Researcher: What is the target, and where does the binder sit on it?

Modeller: It is a Clostridium protein of the SOS response-associated peptidase family, possibly a single domain of it. The site combines strands and loops with a little helix and both ends of the chain.

Researcher: The target sequence is: MKKVGDIMCGRYFINLNTFKKELEMFQGERFPGEESIVITKKGYMPMKWGFPLNNVNVINARGETLMSKPLFSKSFEERTLIVPTSGFYEWKNGIKYKVKLKNNEPMLLGGIYSGFVDNKETTYNAFTVITTEANGAMAKIHHRKPIVIPKEIQGDYLNNNITIERIMDINSKIDFFIEEEQGKEQLRLI

The starting design, a 90-residue minibinder, is: MKKKVVLRINFVDDDFDEEEIEEVREIFAKLLKEKLKERGKNVDVEFAESYEDFQELVKKYAKEVSLVINVAVSKEDLKELRRYLKKKEE

Predicted structure:
């Protein structure tokens, strides 16, 4: 029986040991809908996690189809960002797994952003994390993984000079290290 | 005193229609109430549509809140929920 809410990249974390001290105020687990720090071509800035679409919060976008969806494609062409993380959590069969890169290297996740208006008519920016088909050890936990932006392509990615197809091809060769998180089992719905 | 669960559901991708969104909410509330009832707890489920609402509800009902859930759901999760419910009714 599979746990409801087996969700890709619904929670990531930031450790100061992996990042510069200027990210201190965003340390710890980051949750959907929460404001977190992101990196754009203009530098670090805070943004809310999730596009407010169809009265729901959309926290991930599939790389395979994002170019066929007008808002996502325009965001990818103009408004890419990087989510600086130390890793993310995934759940399978009631077990929480911590997912990281080897040697505890920073896991720089690829995302897109756009402007929105809240119910008080205040404008704000929000982001969603791009995902792709999982490979290697990650595929044993979940069929999706977030895209990672290696340092070598960071400039081209933030300046919108690389295709999503190329990024997904790069990611097909990136593997993750997966650890079982010791702690309380979560309530299983099914 | 009847306890409360504050539930916030986020979604993977933008390919859910309104019927599917409501279906997800209904299934989660039903299954959550059933699971907690099996453990001797009778609860009300409060939905939060935003993170600000989520924080506000938790603050407002602080003494009554027994569980706080903030999850994301994909189309694949919905398909699995449907399969589970179909088998359960057999």
């Amino acid at each position: 029986m599979k746990k409801v809410g087996d969700i890709m990249c619904g929670r990531y974390f930031i450790n100061l040991n992996t990042f510069k001290k200027e990210l201190e105020m965003f340390q710890g687990e980051r949750f959907p809908g929460e404001e977190s720090i992101v990196i754009t071509k203009k530098g670090y800035m805070p943004m809310k996690w999730g596009f407010p679409l169809n009265n729901v919060n959309v926290i991930n976008a599939r790389g395979e189809t994002l170019m066929s969806k007008p808002l996502f494609s325009k965001s990818f062409e103009e408004r890419t960002l990087i989510v600086p993380t130390s890793g993310f959590y995934e759940w399978k069969n009631g077990i929480k797994y911590k997912v990281k890169l080897k040697n505890n290297e920073p896991m720089l996740l690829g995302g897109i952003y756009s402007g929105f208006v809240d119910n008080k008519e205040t404008t704000y920016n929000a982001f969603t994390v791009i995902t792709t088909e999982a490979n290697g050890a990650m595929a044993k936990i979940h069929h999706r993984k977030p895209i990672v932006i290696p340092k070598e392509i960071q400039g081209d990615y933030l300046n919108n000079n690389i295709t999503i197809e190329r990024i997904m091809d790069i990611n097909s060769k990136i593997d993750f290290f997966i650890e079982e998180e010791q702690g309380k089992e979560q309530l299983r719905l099914i | 005193m009847k306890k409360k669960v504050v539930l916030r559901i986020n979604f993977v991708d933008d390919d859910f229609d309104e019927e599917e969104i409501e279906e997800v909410r209904e299934i989660f509330a039903k299954l959550l109430k059933e699971k907690l009832k099996e453990r001797g707890k009778n609860v009300d489920v409060e939905f939060a549509e935003s993170y600000e609402d989520f924080q506000e509800l938790v603050k407002k009902y602080a003494k009554e809140v027994s569980l706080v859930i903030n999850v994301a759901v994909s189309k694949e999760d919905l398909k699995e929920l449907r399969r589970y419910l179909k088998k359960k009714e057999e």

Modeller: Every structure and binding outcome here is a computational prediction, not an assay result.

Researcher: Is the binder's L67R variant better than the starting design, worse, or the same?

Modeller: About the same, as predicted, so the start remains the current lead. Leucine in the binder's third strand only grazes target L187. Arginine puts a positive charge near target K2, apparently at little cost. Binder R8 also trades its hydrogen bond to the target's P32 backbone for contact with target N57.

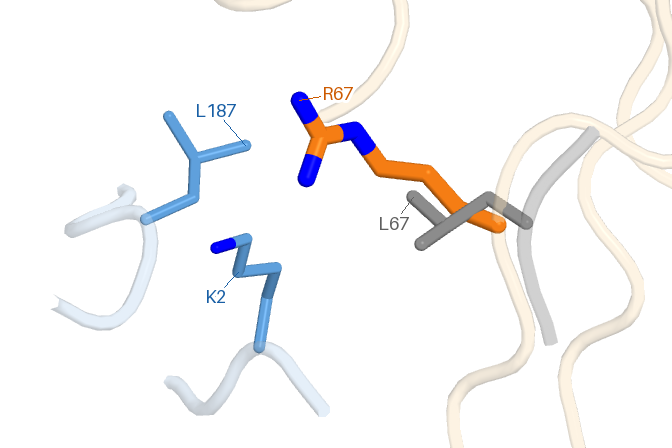
L67R near target K2 and L187, with the old side chain gray, the new one orange and target residues blue. Only one of the repeated predictions is pictured each time, with dashes for its possible hydrogen bonds; only those that persist from model to model count as bonds in the text.

Researcher: Following N70A, how does the binder compare with the current lead?

Modeller: It is predicted to bind worse. Asparagine in the third strand hydrogen-bonds to the target's P32 backbone, while the alanine variant has no reliable modelled placement. A methyl group may be too small to engage this patch.

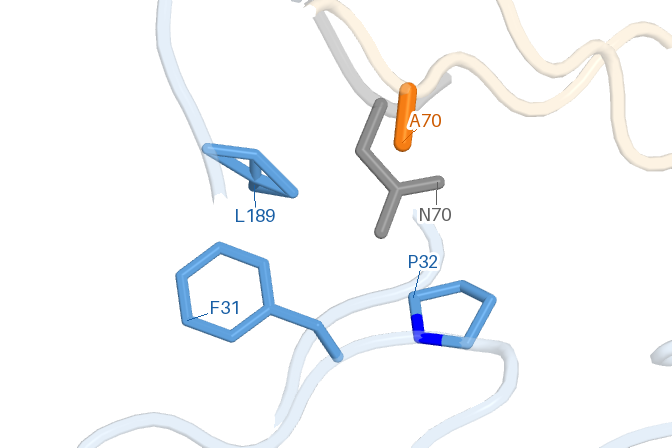
N70A with target F31, P32 and L189.

Researcher: Does A72S leave the target bound more firmly?

Modeller: No, less firmly, by prediction. This third-strand alanine rests against target I59, and with serine the docking becomes uncertain. A hydroxyl probably suits that hydrophobic neighbour poorly.

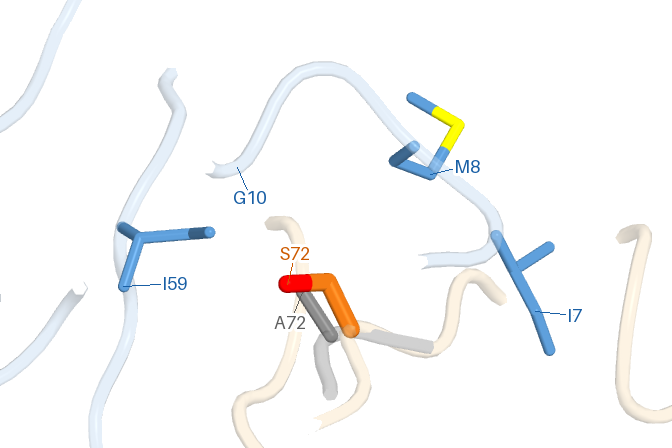
A72S with target I7, M8, G10 and I59.

Researcher: What happens to affinity with N70Y?

Modeller: Predicted affinity holds steady, so asparagine stays. Tyrosine gives up the bond to target P32 but lies against target F31, while several other contacts rearrange. Aromatic packing may replace the hydrogen bond, whereas alanine offers neither.

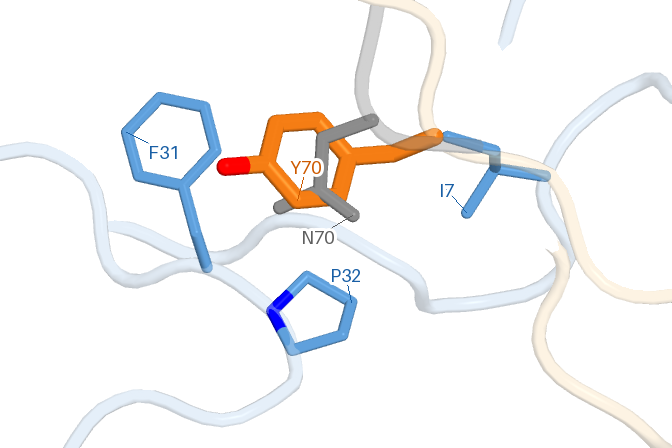
N70Y with target I7, F31 and P32.

Researcher: Does L31W represent an improvement?

Modeller: No, computed binding is neither better nor worse. Leucine in the first helix touches target L189, whereas tryptophan meets target M1 and V4. The binder repositions, and its F28 and K35 also leave L189. The new packing may simply offset the old.

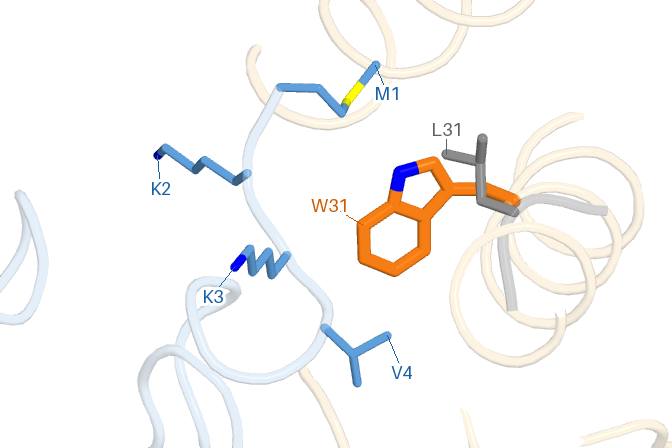
L31W near target M1, K2, K3 and V4, with the old binder overlaid on the new pose.

Researcher: Does R25T damage binding?

Modeller: It doesn't; predicted binding is stable. This first-helix arginine merely brushes target N55 and V56, and threonine makes no lasting contact, so there is probably little to lose.

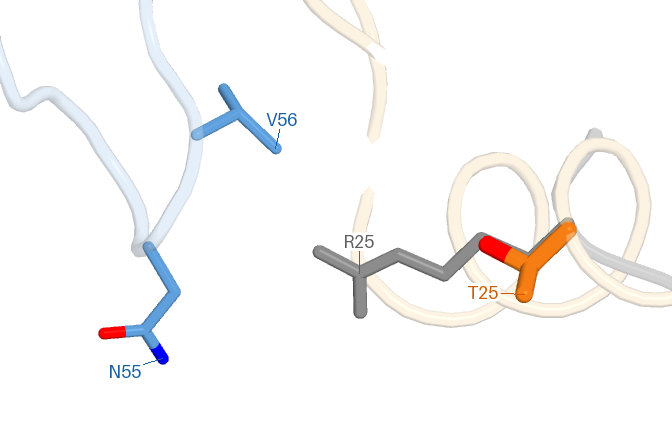
R25T with target N55 and V56.

Researcher: Is I21Q better, worse, or the same?

Modeller: Worse, in the prediction. Isoleucine in the first helix sits against target V56, and the glutamine variant cannot be placed with confidence. A polar amide is likely a poor substitute in this hydrophobic pairing.

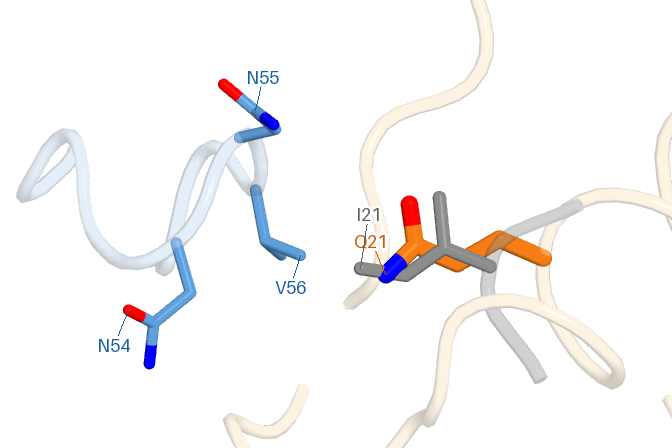
I21Q with target N54, N55 and V56.

Researcher: How does the binder compare following L81N?

Modeller: It is expected to bind comparably, and leucine stays. Leucine in the third helix leans on target I190, while asparagine meets target V4 as the binder resettles. Some packing is lost, but binder D15 gains a salt bridge to target K69 and binder R39 reaches target L187, which may compensate.

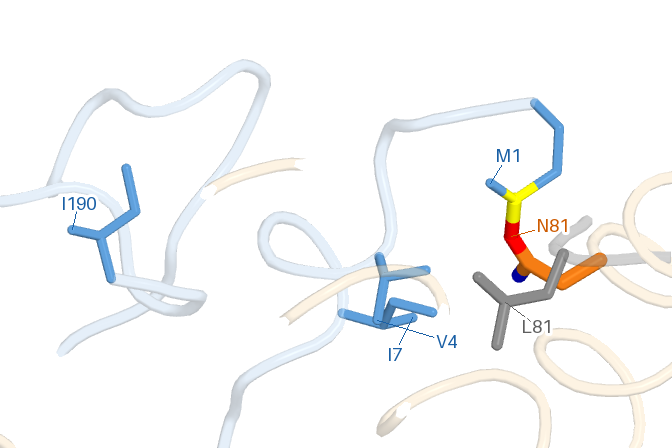
L81N with target M1, V4, I7 and I190.

Researcher: Is the target bound more firmly with D14W?

Modeller: No, far less firmly, by prediction. Aspartate in the loop after the first strand forms a salt bridge with target K69 and nestles against it and target F72. With tryptophan, no dependable arrangement emerges. Lost charge and added bulk could both be responsible.

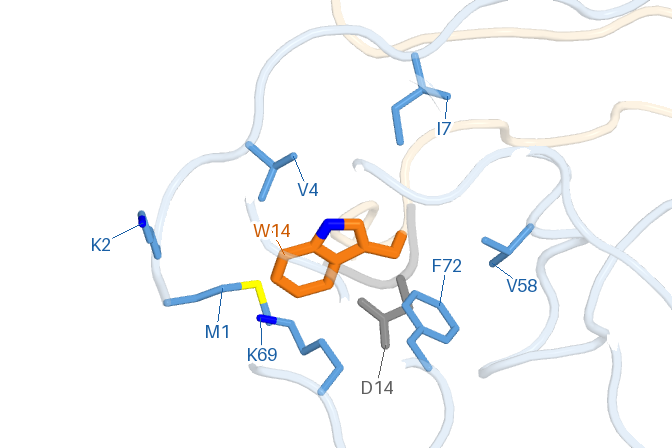
D14W with target residues including V58, K69 and F72.

Researcher: What does L32I do to affinity?

Modeller: Computed affinity holds steady, and the current lead is still the starting design. Leucine in the first helix contacts target L189, which isoleucine hardly reaches. That contact seems to contribute little.

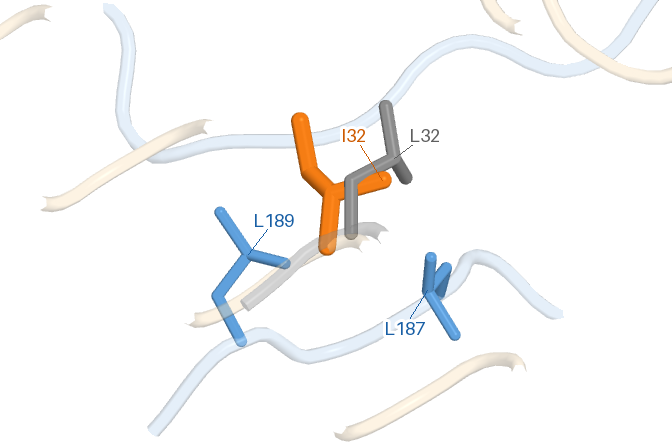
L32I with target L187 and L189.

Researcher: Does V12S improve binding?

Modeller: Yes, a large predicted improvement, and it becomes the current lead. Valine, just after the first strand, lies against target N60. Serine keeps that contact and adds a hydrogen bond, plausibly because its hydroxyl gives the asparagine a polar partner. The gain comes although binder R8 loses its bond to target P32 and binder D13 stops packing against target R62.

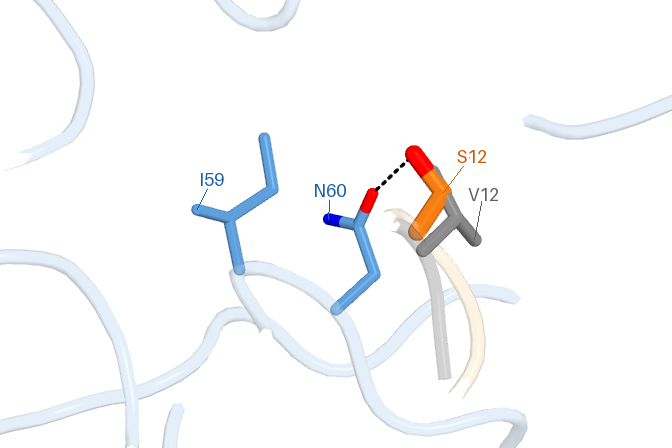
V12S with target I59 and N60.

Researcher: Does adding V71T damage binding?

Modeller: It doesn't; predicted binding improves, and the current lead now carries V12S and V71T. Valine in the third strand scarcely reaches target V4. Threonine contacts target D6 and hydrogen-bonds to the target's M8 backbone, though binder D77 leaves target I7. Threonine keeps valine's strand-friendly branching, so the new bond is a likely source of the gain.

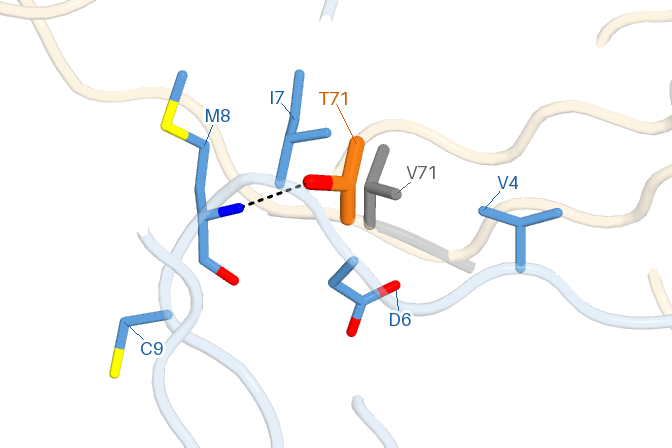
V71T with target V4, D6, I7, M8 and C9.

Researcher: Is E52R better than the current lead, worse, or the same?

Modeller: Far worse, as computed. Glutamate in the second helix forms a salt bridge with target K48. Arginine loses it and lies near the positive target K120, while binder Y51 loses its hydrogen bond to target E34. Exchanging attraction for repulsion probably explains much of the drop.

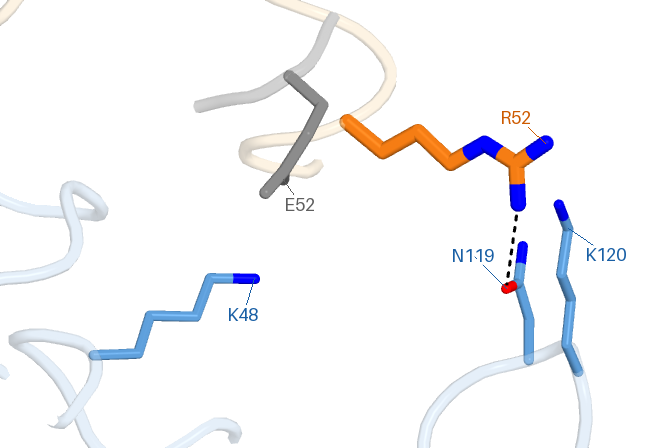
E52R with target K48, N119 and K120.

Researcher: How does the binder compare after K35G?

Modeller: It is predicted to bind worse, so lysine stays. This first-helix lysine lies along target L189, whereas glycine only skims target M1. The binder moves, taking its F28 and L31 from target L189 to target V4. L31W also gives up L189 contacts, without penalty, so glycine's tendency to loosen helices may matter here.

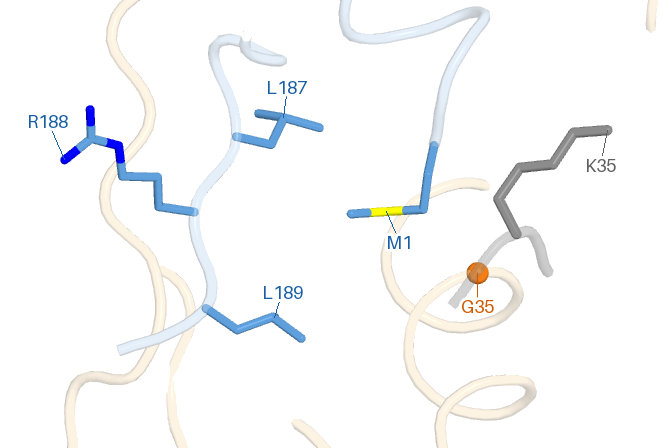
K35G with target M1, L187, R188 and L189.

Researcher: Does R8M leave the target bound more firmly?

Modeller: Yes, more firmly, by prediction, and it joins the current lead. By now this first-strand arginine only brushes target G33 and N57. Methionine settles against N57, suggesting that an uncharged, flexible chain fits better than a charge with no partner.

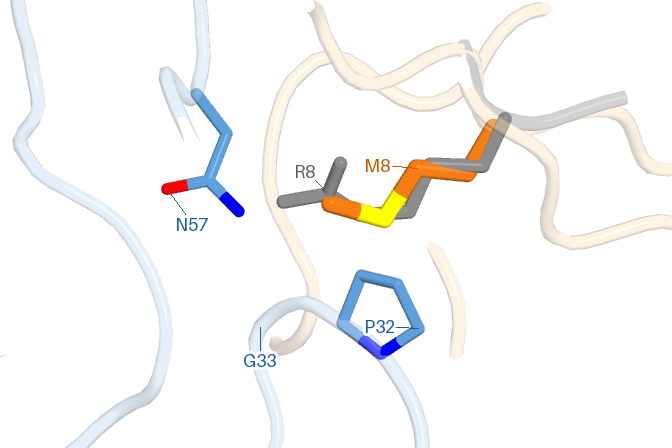
R8M with target P32, G33 and N57.

Researcher: What happens to affinity when E76D is introduced?

Modeller: Predicted affinity holds steady, so glutamate stays. In the third helix, both acids form a salt bridge with target R62 and both touch and hydrogen-bond to target H143. The shorter chain apparently reaches well enough.

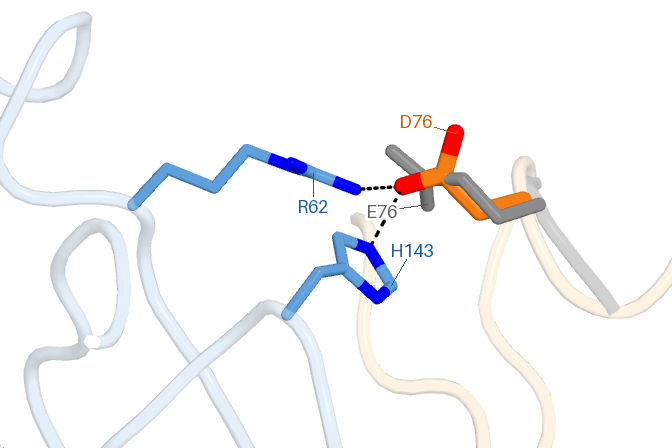
E76D with target R62 and H143.

Researcher: Which design is best overall?

Modeller: The one carrying V12S, V71T and R8M. It is predicted to bind far better than the start, with a confidently modelled interface. Its sequence is: MKKKVVLMINFSDDDFDEEEIEEVREIFAKLLKEKLKERGKNVDVEFAESYEDFQELVKKYAKEVSLVINTAVSKEDLKELRRYLKKKEE

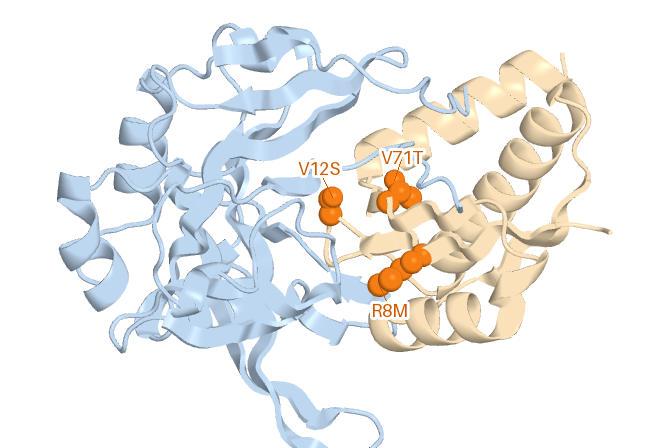
The final complex, with the target pale blue, the binder pale orange and the side chains that differ from the start as orange spheres.

Researcher: What does this target want from a binder?

Modeller: The modelled interface rests on backbone pairing: binder F11 with target N57 and I59, and binder V68 and A72 with target K3, G5 and M8. Beside these, the predictions favor small hydroxyl side chains at binder 12 and 71, bonding to target N60 and the M8 backbone, and methionine at binder 8 against target N57.

They also favor acids at binder 14 and 52, facing target K69 and K48, while either acid serves at binder 76 by target R62 and H143. Binder 21 suits a hydrophobic side chain against target V56, and binder 72 suits alanine against target I59. Binder 70 needs something that engages target F31 or P32, as asparagine and tyrosine do.

The predictions argue against tryptophan at binder 14, a positive charge at 52, polar replacements at 21 and 72, alanine at 70 and glycine at 35. Binder positions 25, 31, 32, 67 and 81 tolerate the mutations tried, with no predicted gain.